A nanobody against a plant glutaredoxin domain

The binder covered a helical surface on a glutaredoxin domain-containing protein from flowering plants (Mesangiospermae), where methionine and leucine side chains lay beside an aspartate, a lysine and small polar residues. All structures and binding effects described here are computed predictions and may be mistaken.

Target sequence: MDAVTKLASQRAVVVFSKSSCCMSHTINRLFIDLGVNPSVHELDEDPRGREIERALAKLLGRNQAVPAVFIGGKLVGSTDKIMSLHMSGNLVPMLRNAGAMWL

Starting nanobody (VHH): EVQLLESGGGLVQPGGSLRLSCAASGRTFSITYMGWFRQAPGKGREFVATISRRSGFTYYGDSVKGRFTISRDNSKNTAYLQMNSLRAEDTAVYYCAALDIRRYPSGPIDVPTYWGQGTQVTVSS

Backbone model:
């Protein structure tokens, strides 16, 4: 929990991922297309990865802990939530409020 | 290419219910999300609801949460919008929309990949 909070607060947009997670690639591409450069943390490359994954699964309330997206230090959700916010027009304002967009 | 065809619109009394359907055809395997938007006369297009094709995850606009329910039948490539407790302010043209997560537009704002032509819902005494 503490590692997740610390890592998630270091940048405006933080994505927790695994190298095997194809949805993380899609999420990262969406952010880049919106003018955001997310900080991506690959859990299978982190010695704390299993502990971080368990904490994320608990926070998300599901087995799949990745991708997990934090904006402005707050957990937003995984793929479905991000895409729903994008379709509703609520994602860009959230990114702007967190200071994530350069355009 | 994907085509979206809405049906189920009509005239209904306040407090009534109506169910909209949106059938997708064409290259439907690429669709990851389906959803509904609406546009009342003289107003901009408003997000209503979306549903994930794979997971069934739903998301609702604040104005309809608790009254509308989105669902889908993947075997028919169809999304449904059950509208309960209808009010005069729900009067609008309702548009089905679909998103291909791999083909979202290169522009910053234009999110849904495909749009239907719309179906009129009128809530009136």
């Amino acid at each position: 929990m503490d590692a997740v909070t610390k890592l998630a607060s270091q940048r405006a947009v933080v994505v927790f991922s695994k190298s095997s997670c194809c949805m993380s690639h899609t999420i990262n591409r969406l952010f880049i297309d919106l003018g955001v450069n997310p900080s991506v943390h690959e859990l299978d490359e982190d010695p704390r990865g299993r502990e971080i994954e368990r904490a994320l699964a608990k926070l998300l309330g599901r087995n799949q802990a990745v991708p997990a997206v934090f904006i402005g230090g707050k957990l937003v959700g995984s793929t479905d939530k991000i895409m729903s916010l994008h379709m509703s027009g609520n994602l860009v304002p959230m990114l702007r409020n967190a200071g994530a967009m350069w355009l | 290419e994907v085509q979206l065809l809405e049906s189920g619109g009509g005239l209904v009394q306040p407090g009534g219910s109506l169910r909209l359907s949106c059938a997708a055809s064409g290259r439907t395997f690429s669709i990851t999300y389906m959803g509904w938007f609406r546009q009342a006369p003289g107003k901009g297009r408003e997000f209503v609801a979306t549903i994930s094709r794979r997971s069934g995850f739903t998301y609702y606009g604040d104005s309809v949460k608790g009254r509308f329910t989105i669902s889908r039948d993947n075997s028919k490539n169809t999304a449904y919008l059950q509208m309960n407790s209808l009010r005069a302010e729900d009067t609008a043209v309702y548009y089905c929309a679909a998103l291909d997560i791999r083909r979202y537009p290169s522009g910053p704002i234009d999110v849904p990949t495909y749009w239907g032509q719309g179906t009129q819902v009128t809530v009136s005494s």

Numbering runs sequentially along each chain and follows no antibody scheme. At the start, binder Tyr33 in the CDR1 loop and Ser52 and Ser55 in CDR2 hydrogen-bonded to target Asp80. Binder Tyr33, Phe47, Thr50, Leu99 and Val111 gathered around target Met87, while Ile101 and Tyr104 in CDR3 reached target Thr26 and Leu30, respectively. A script chose the mutations and applied each set to the incumbent, the best binder up to that point.

Design 1 put lysine in place of Tyr33, arginine in place of Ser52 and asparagine in place of Tyr104, and was predicted to bind much more weakly. No reliable bound arrangement emerged. Positive charges might seem natural partners for target Asp80, but these long side chains may have been unable to reproduce the hydrogen-bond geometry of the original hydroxyls.

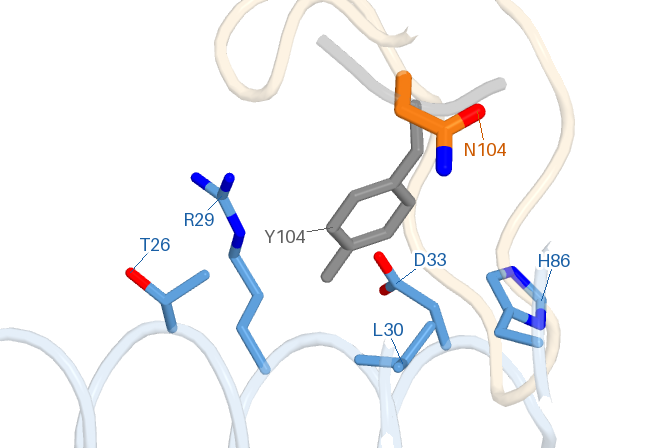
Asparagine (orange) in place of Tyr104 (gray), overlaid on the earlier pose, with target Thr26, Arg29, Leu30 and Asp33 (blue). These views use one predicted model apiece and draw its polar contacts as dashes; only those that persist from model to model count as bonds in the text.

Design 2 carried histidine in place of Tyr33, asparagine in place of Ser52 and serine in place of Arg102. The predicted effect was strongly negative, and the binder's placement was uncertain. Histidine and asparagine can both donate hydrogen bonds, so pairing with target Asp80 may also have depended on reach and direction.

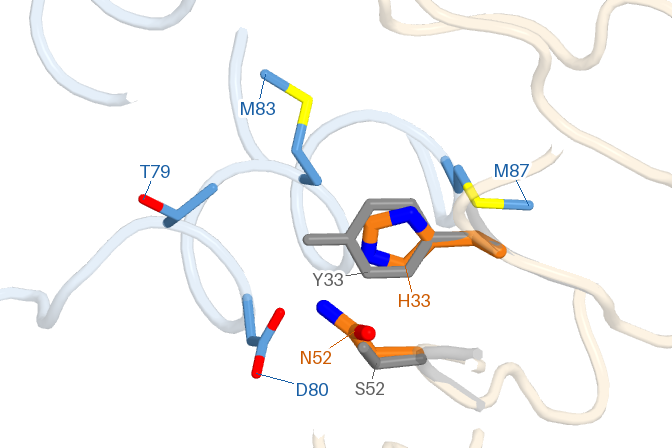
Histidine in place of Tyr33 and asparagine in place of Ser52, overlaid near target Asp80 and Met83.

Design 3, with glycine in place of Tyr33, asparagine in place of Ser52 and histidine in place of Tyr59, was predicted to be severely damaging. Binder Tyr59 had lain across target Lys81, Ser84, Leu85 and Ser88. The new contacts could not be established, but a smaller ring there and no side chain at binder position 33 probably left less of the helix covered.

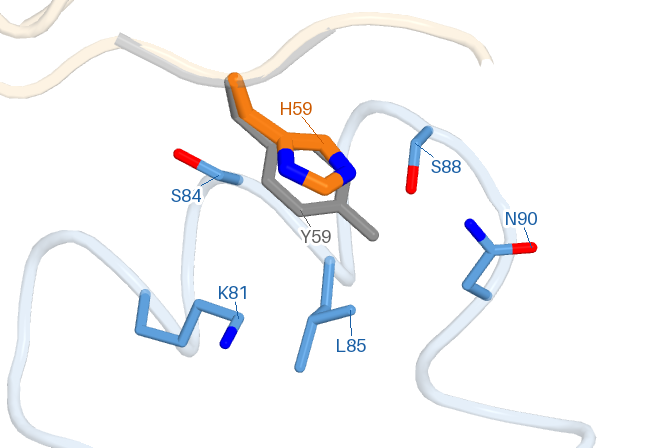
Histidine in place of Tyr59, overlaid near target Lys81, Ser84, Leu85 and Ser88.

Design 4 introduced tryptophan in place of Tyr33, tyrosine in place of Arg102 and histidine in place of Tyr104. Predicted binding was far weaker, with no dependable model of the complex. Tryptophan kept an aromatic surface, but it is bulkier than tyrosine and lacks the hydroxyl that had bonded to target Asp80. Either difference could have mattered.

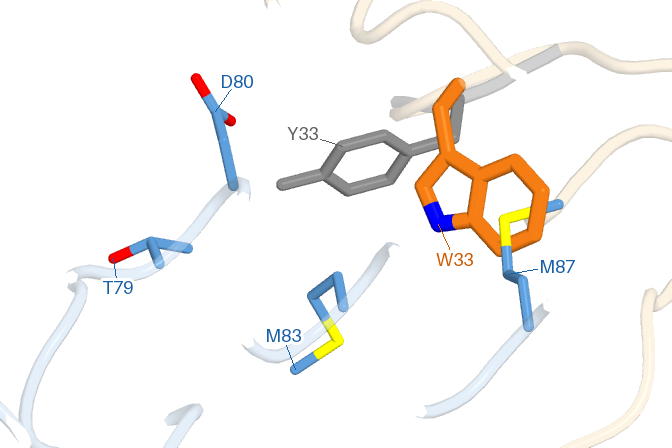
Tryptophan in place of Tyr33, overlaid near target Asp80, Met83 and Met87.

Design 5 combined tryptophan in place of Tyr33, alanine in place of Tyr104 and serine in place of Pro108, for a large negative predicted effect. Alanine removed the ring that had rested on target Leu30, and losing proline may have loosened CDR3, although binder Pro108 had made no lasting contact. The bound geometry was too uncertain to check either idea.

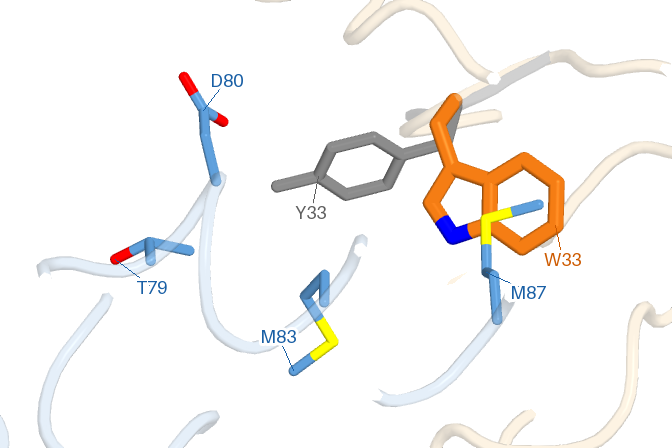
Tryptophan in place of Tyr33, superimposed beside target Thr79, Asp80, Met83 and Met87.

Design 6 had tryptophan in place of Tyr33, isoleucine in place of Phe57 and aspartate in place of Leu99. It was predicted to bind far more weakly and could not be positioned reliably. Binder Phe57 had covered target Asp80 and Lys81, and binder Leu99 had touched target Met87. Burying a charge against methionine is usually costly, because nothing compensates for the water it sheds.

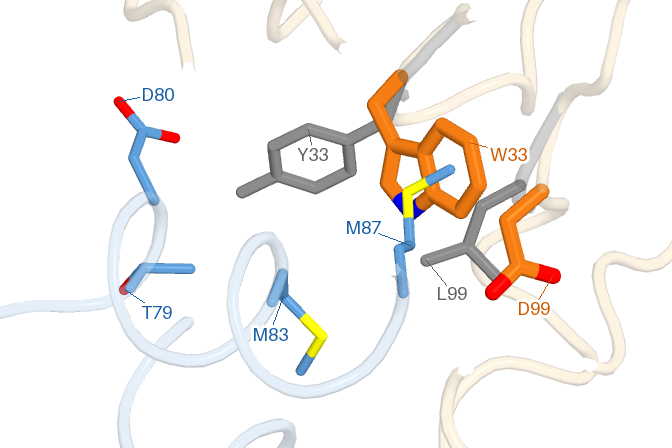
Tryptophan in place of Tyr33 and aspartate in place of Leu99, overlaid near target Asp80, Met83 and Met87.

Design 7 used alanine in place of Ser55, leucine in place of Arg102 and tyrosine in place of Val111, a set predicted to be highly damaging. Alanine could not keep the serine's hydrogen bond to target Asp80. Tyrosine may also have crowded target His86 and Met87, where the compact valine had fitted, though no trustworthy structure showed this.

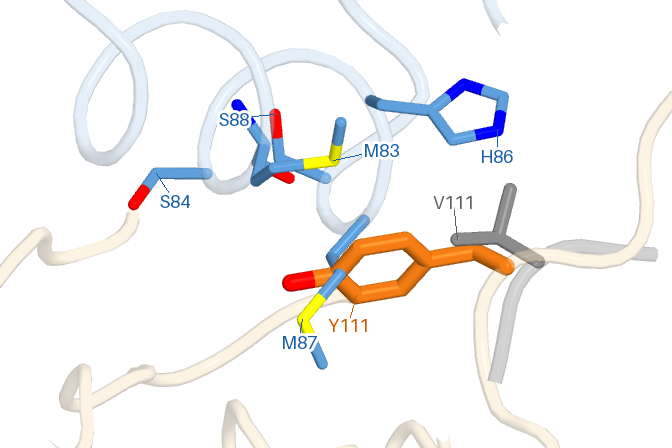
Tyrosine in place of Val111, overlaid near target His86 and Met87.

Design 8 put phenylalanine in place of both Ser52 and Leu99, and asparagine in place of Tyr104. The predicted effect was sharply negative, leaving the interface unresolved. A large nonpolar ring at binder position 52 offered target Asp80 no hydrogen bond, and asparagine probably offered target Leu30 less surface than tyrosine had.

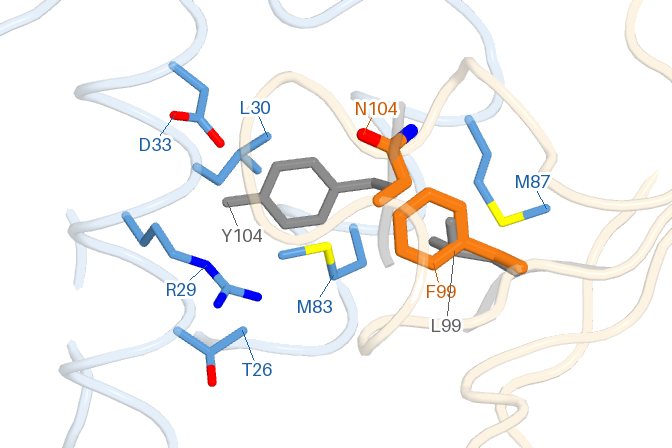
Asparagine in place of Tyr104 and phenylalanine in place of Leu99, overlaid near target Leu30, Met83 and Met87.

Design 9, with glutamate in place of Tyr33, alanine in place of Ile101 and isoleucine in place of Arg102, was predicted to bind much more weakly. No clear binding mode appeared. Glutamate may have repelled target Asp80, while alanine shortened a side chain that had spanned target Thr26 and Met83.

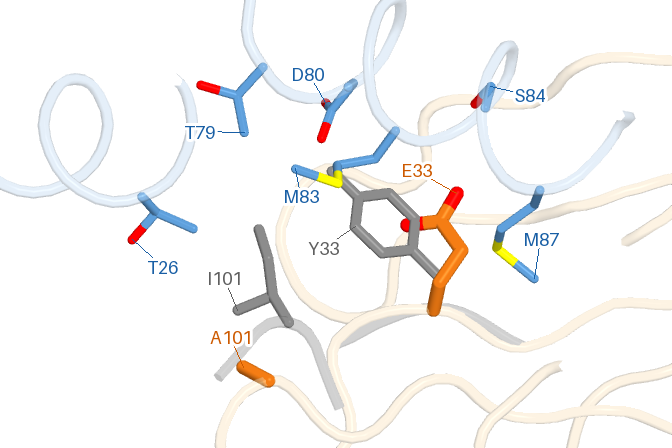
Glutamate in place of Tyr33 and alanine in place of Ile101, overlaid near target Thr26, Asp80 and Met83.

Design 10 carried leucine in place of Tyr33, glycine in place of Tyr104 and serine in place of Pro108. Together they were predicted to be very damaging, and the new contacts remained uncertain. Leucine suits methionine neighbours chemically, but nothing here replaced the hydroxyl directed at target Asp80. Glycine also removed the side chain facing target Leu30 and may have made CDR3 more flexible.

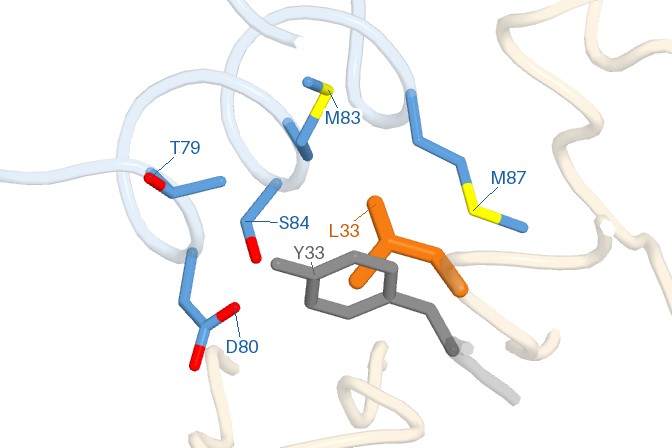
Leucine in place of Tyr33, with target Asp80, Met83 and Met87.

Design 11 introduced glycine in place of Tyr33, lysine in place of Arg102 and aspartate in place of Tyr104. The predicted effect was heavily negative, and the binder found no convincing position. Losing the rings against target Met83, Met87 and Leu30 seemed a likelier cause than exchanging one positive residue for another, but these mutations were not tested separately.

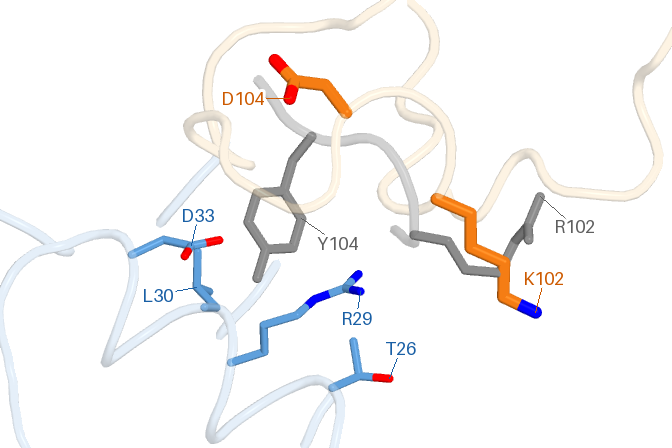
Aspartate in place of Tyr104 and lysine in place of Arg102, overlaid near target Arg29, Leu30 and Asp33.

Design 12 had tyrosine in place of both Ser55 and Leu99, and isoleucine in place of Phe57. It was predicted to bind far more weakly, in an uncertain orientation. Tyrosine retains a hydroxyl but holds it much farther from the backbone than serine does, perhaps overshooting target Asp80. Branched isoleucine may also have fitted target Lys81 less well than a flat ring.

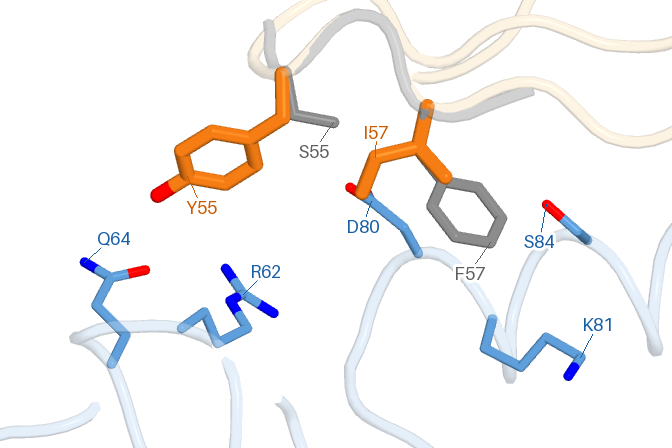
Tyrosine in place of Ser55 and isoleucine in place of Phe57, overlaid near target Asp80 and Lys81.

Design 13 combined asparagine in place of Tyr33, arginine in place of Ser52 and histidine in place of Arg102, and was predicted to be severely damaging. As in design 1, hydroxyl partners of target Asp80 disappeared along with the ring against the target's methionines. This plausibly explained why no well-defined complex was obtained.

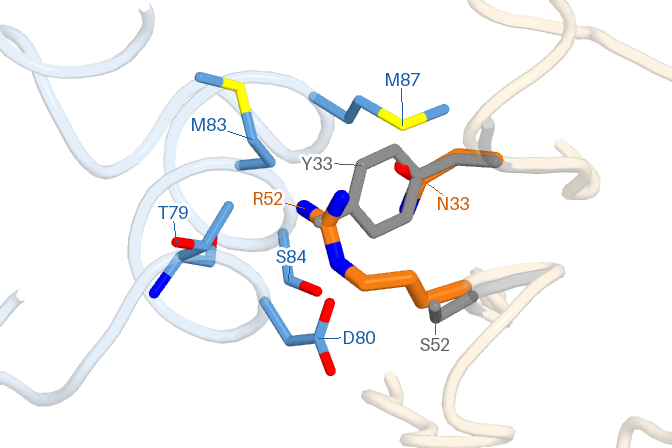
Asparagine in place of Tyr33 and arginine in place of Ser52, overlaid near target Asp80, Met83 and Met87.

Design 14 used glutamine in place of Ser52, leucine in place of Tyr59 and lysine in place of Leu99. Predicted binding weakened greatly, and contacts could not be assigned. Possible causes were a longer side chain beside target Asp80, less coverage around target Leu85 and a charge near target Met87. The starting nanobody remained the incumbent.

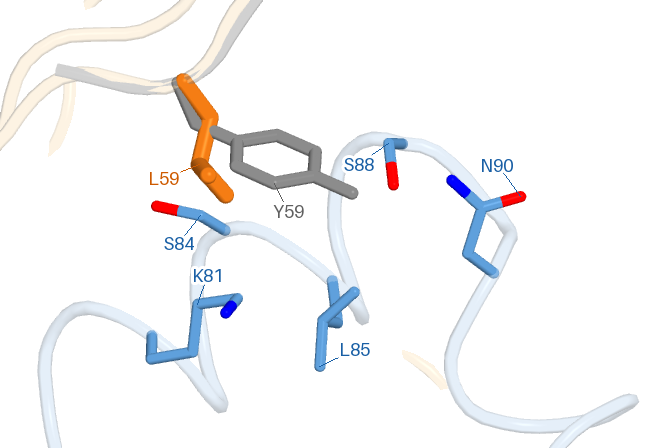
Leucine in place of Tyr59, overlaid near target Lys81, Ser84, Leu85 and Ser88.

Design 15 put serine in place of Phe29, tyrosine in place of Thr32 and leucine in place of Tyr33, and was predicted to bind more tightly. It became the incumbent, carrying all three mutations forward. Where threonine had made no lasting contact, binder Tyr32 lay against target Thr79, Asp80 and Met83 and hydrogen-bonded to both the side chain and backbone of Asp80. Binder Leu33 gave up that aspartate but kept contact with target Met83 and Met87. Elsewhere, binder Leu99 switched from target Met87 to Met83, and binder Thr50 lost contact with target Ser84. Binder position 29 had no steady partner before or after. Comparison with design 10 suggested that leucine was acceptable once a neighbouring tyrosine took over the hydrogen bonding, although the other mutations differed too.

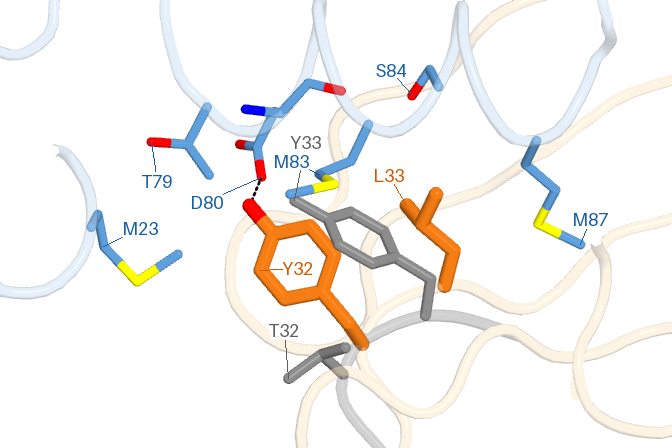
Leucine in place of Tyr33 and tyrosine in place of Thr32, with target Thr79, Asp80, Met83 and Met87.

Design 16 carried methionine in place of Tyr32, tyrosine in place of Leu99 and valine in place of Ile109. Against the new incumbent, the predicted effect was strongly negative, with no secure placement. Methionine could not reproduce the hydroxyl's bonding to target Asp80. Tyrosine at binder position 99, also present in design 12, may have been too large beside the target's methionines.

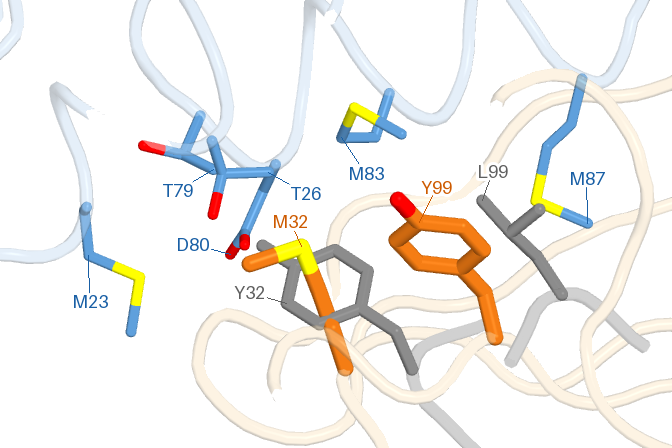
Methionine in place of Tyr32 and tyrosine in place of Leu99, with target Asp80, Met83 and Met87.

Design 17, with histidine in place of Tyr32, tyrosine in place of Phe57 and proline in place of Tyr59, was predicted to be highly damaging. Its modelled interface was unreliable. Histidine may have fallen short of target Asp80. Proline removed a side chain that, in the incumbent, both covered the helix and hydrogen-bonded to target Asn90, and it may have distorted the binder's backbone.

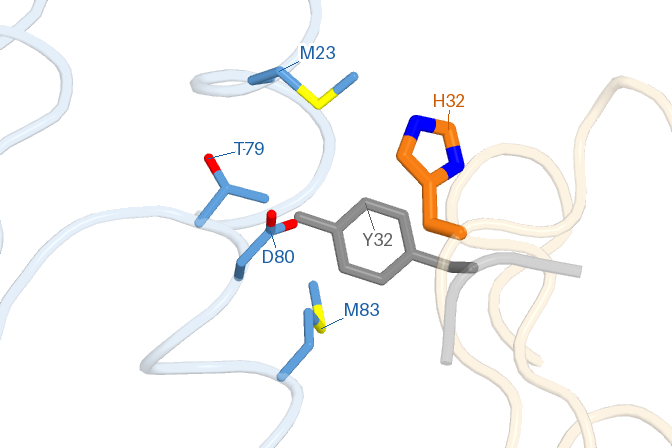
Histidine in place of Tyr32, with target Met23, Thr79, Asp80 and Met83.

Design 18 introduced serine in place of Arg102, leucine in place of Ile109 and threonine in place of Asp110. The set was predicted to be advantageous and was kept. None of the old residues had consistently touched the target, and of the new ones only Leu109 grazed it, at target Leu30 and His86. Such faint contact did not explain the gain.

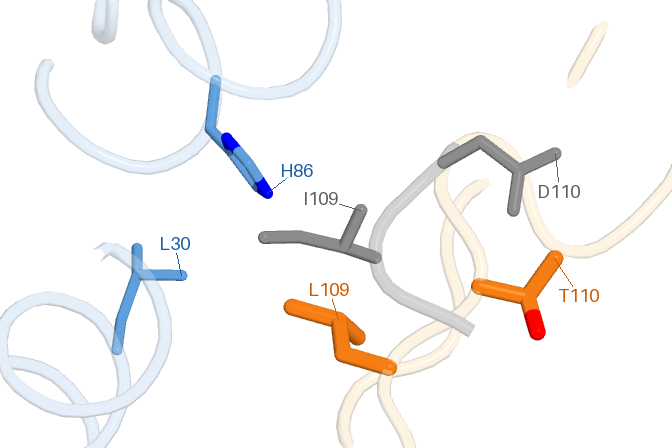
Leucine in place of Ile109 and threonine in place of Asp110, with the old binder overlaid on the new pose near target Leu30 and His86.

Design 18 was the best overall. It included the mutations of design 15, had a confidently modelled interface and was predicted to bind much more tightly than the starting nanobody.

Final sequence: EVQLLESGGGLVQPGGSLRLSCAASGRTSSIYLMGWFRQAPGKGREFVATISRRSGFTYYGDSVKGRFTISRDNSKNTAYLQMNSLRAEDTAVYYCAALDISRYPSGPLTVPTYWGQGTQVTVSS

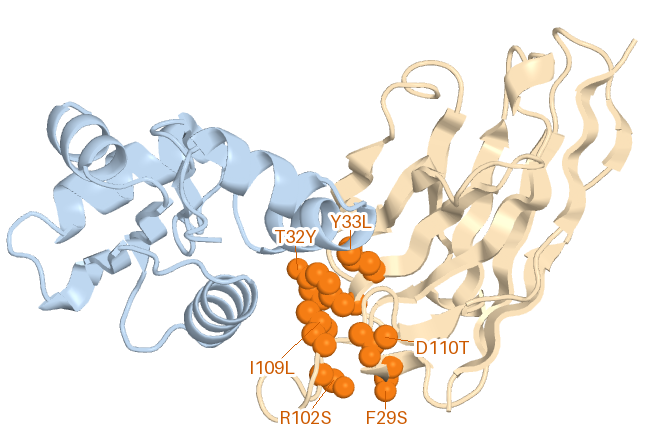
The whole final complex, with the target pale blue, the binder pale orange and side chains that differ from the start as orange spheres.

The predictions favored a binder that met target Asp80 with well-placed hydroxyls, from tyrosine at position 32 and small serines at 52 and 55, with binder Phe57 alongside. They also favored largely nonpolar surroundings for the target's methionines: binder Tyr32, Leu33, Leu99 and Ile101 at target Met83, and binder Leu33, Phe37, Thr50, Val111 and Pro112 at target Met87. Tyrosines supplied both packing and hydrogen bonds at the flanks. Binder Tyr59 lay along the helix from target Lys81 to Ser88 and bonded to target Asn90, while binder Tyr104 covered target Thr26 and Leu30 and bonded to target Asp33 and the Leu30 backbone.

The predictions disfavored combinations that removed a hydroxyl partner of target Asp80 without replacing it, enlarged the binder's serines at 52 or 55, put charge or an aromatic ring at binder position 99, or gave up the flanking tyrosines. Because every design changed several residues at once, these preferences remained inferences about individual positions.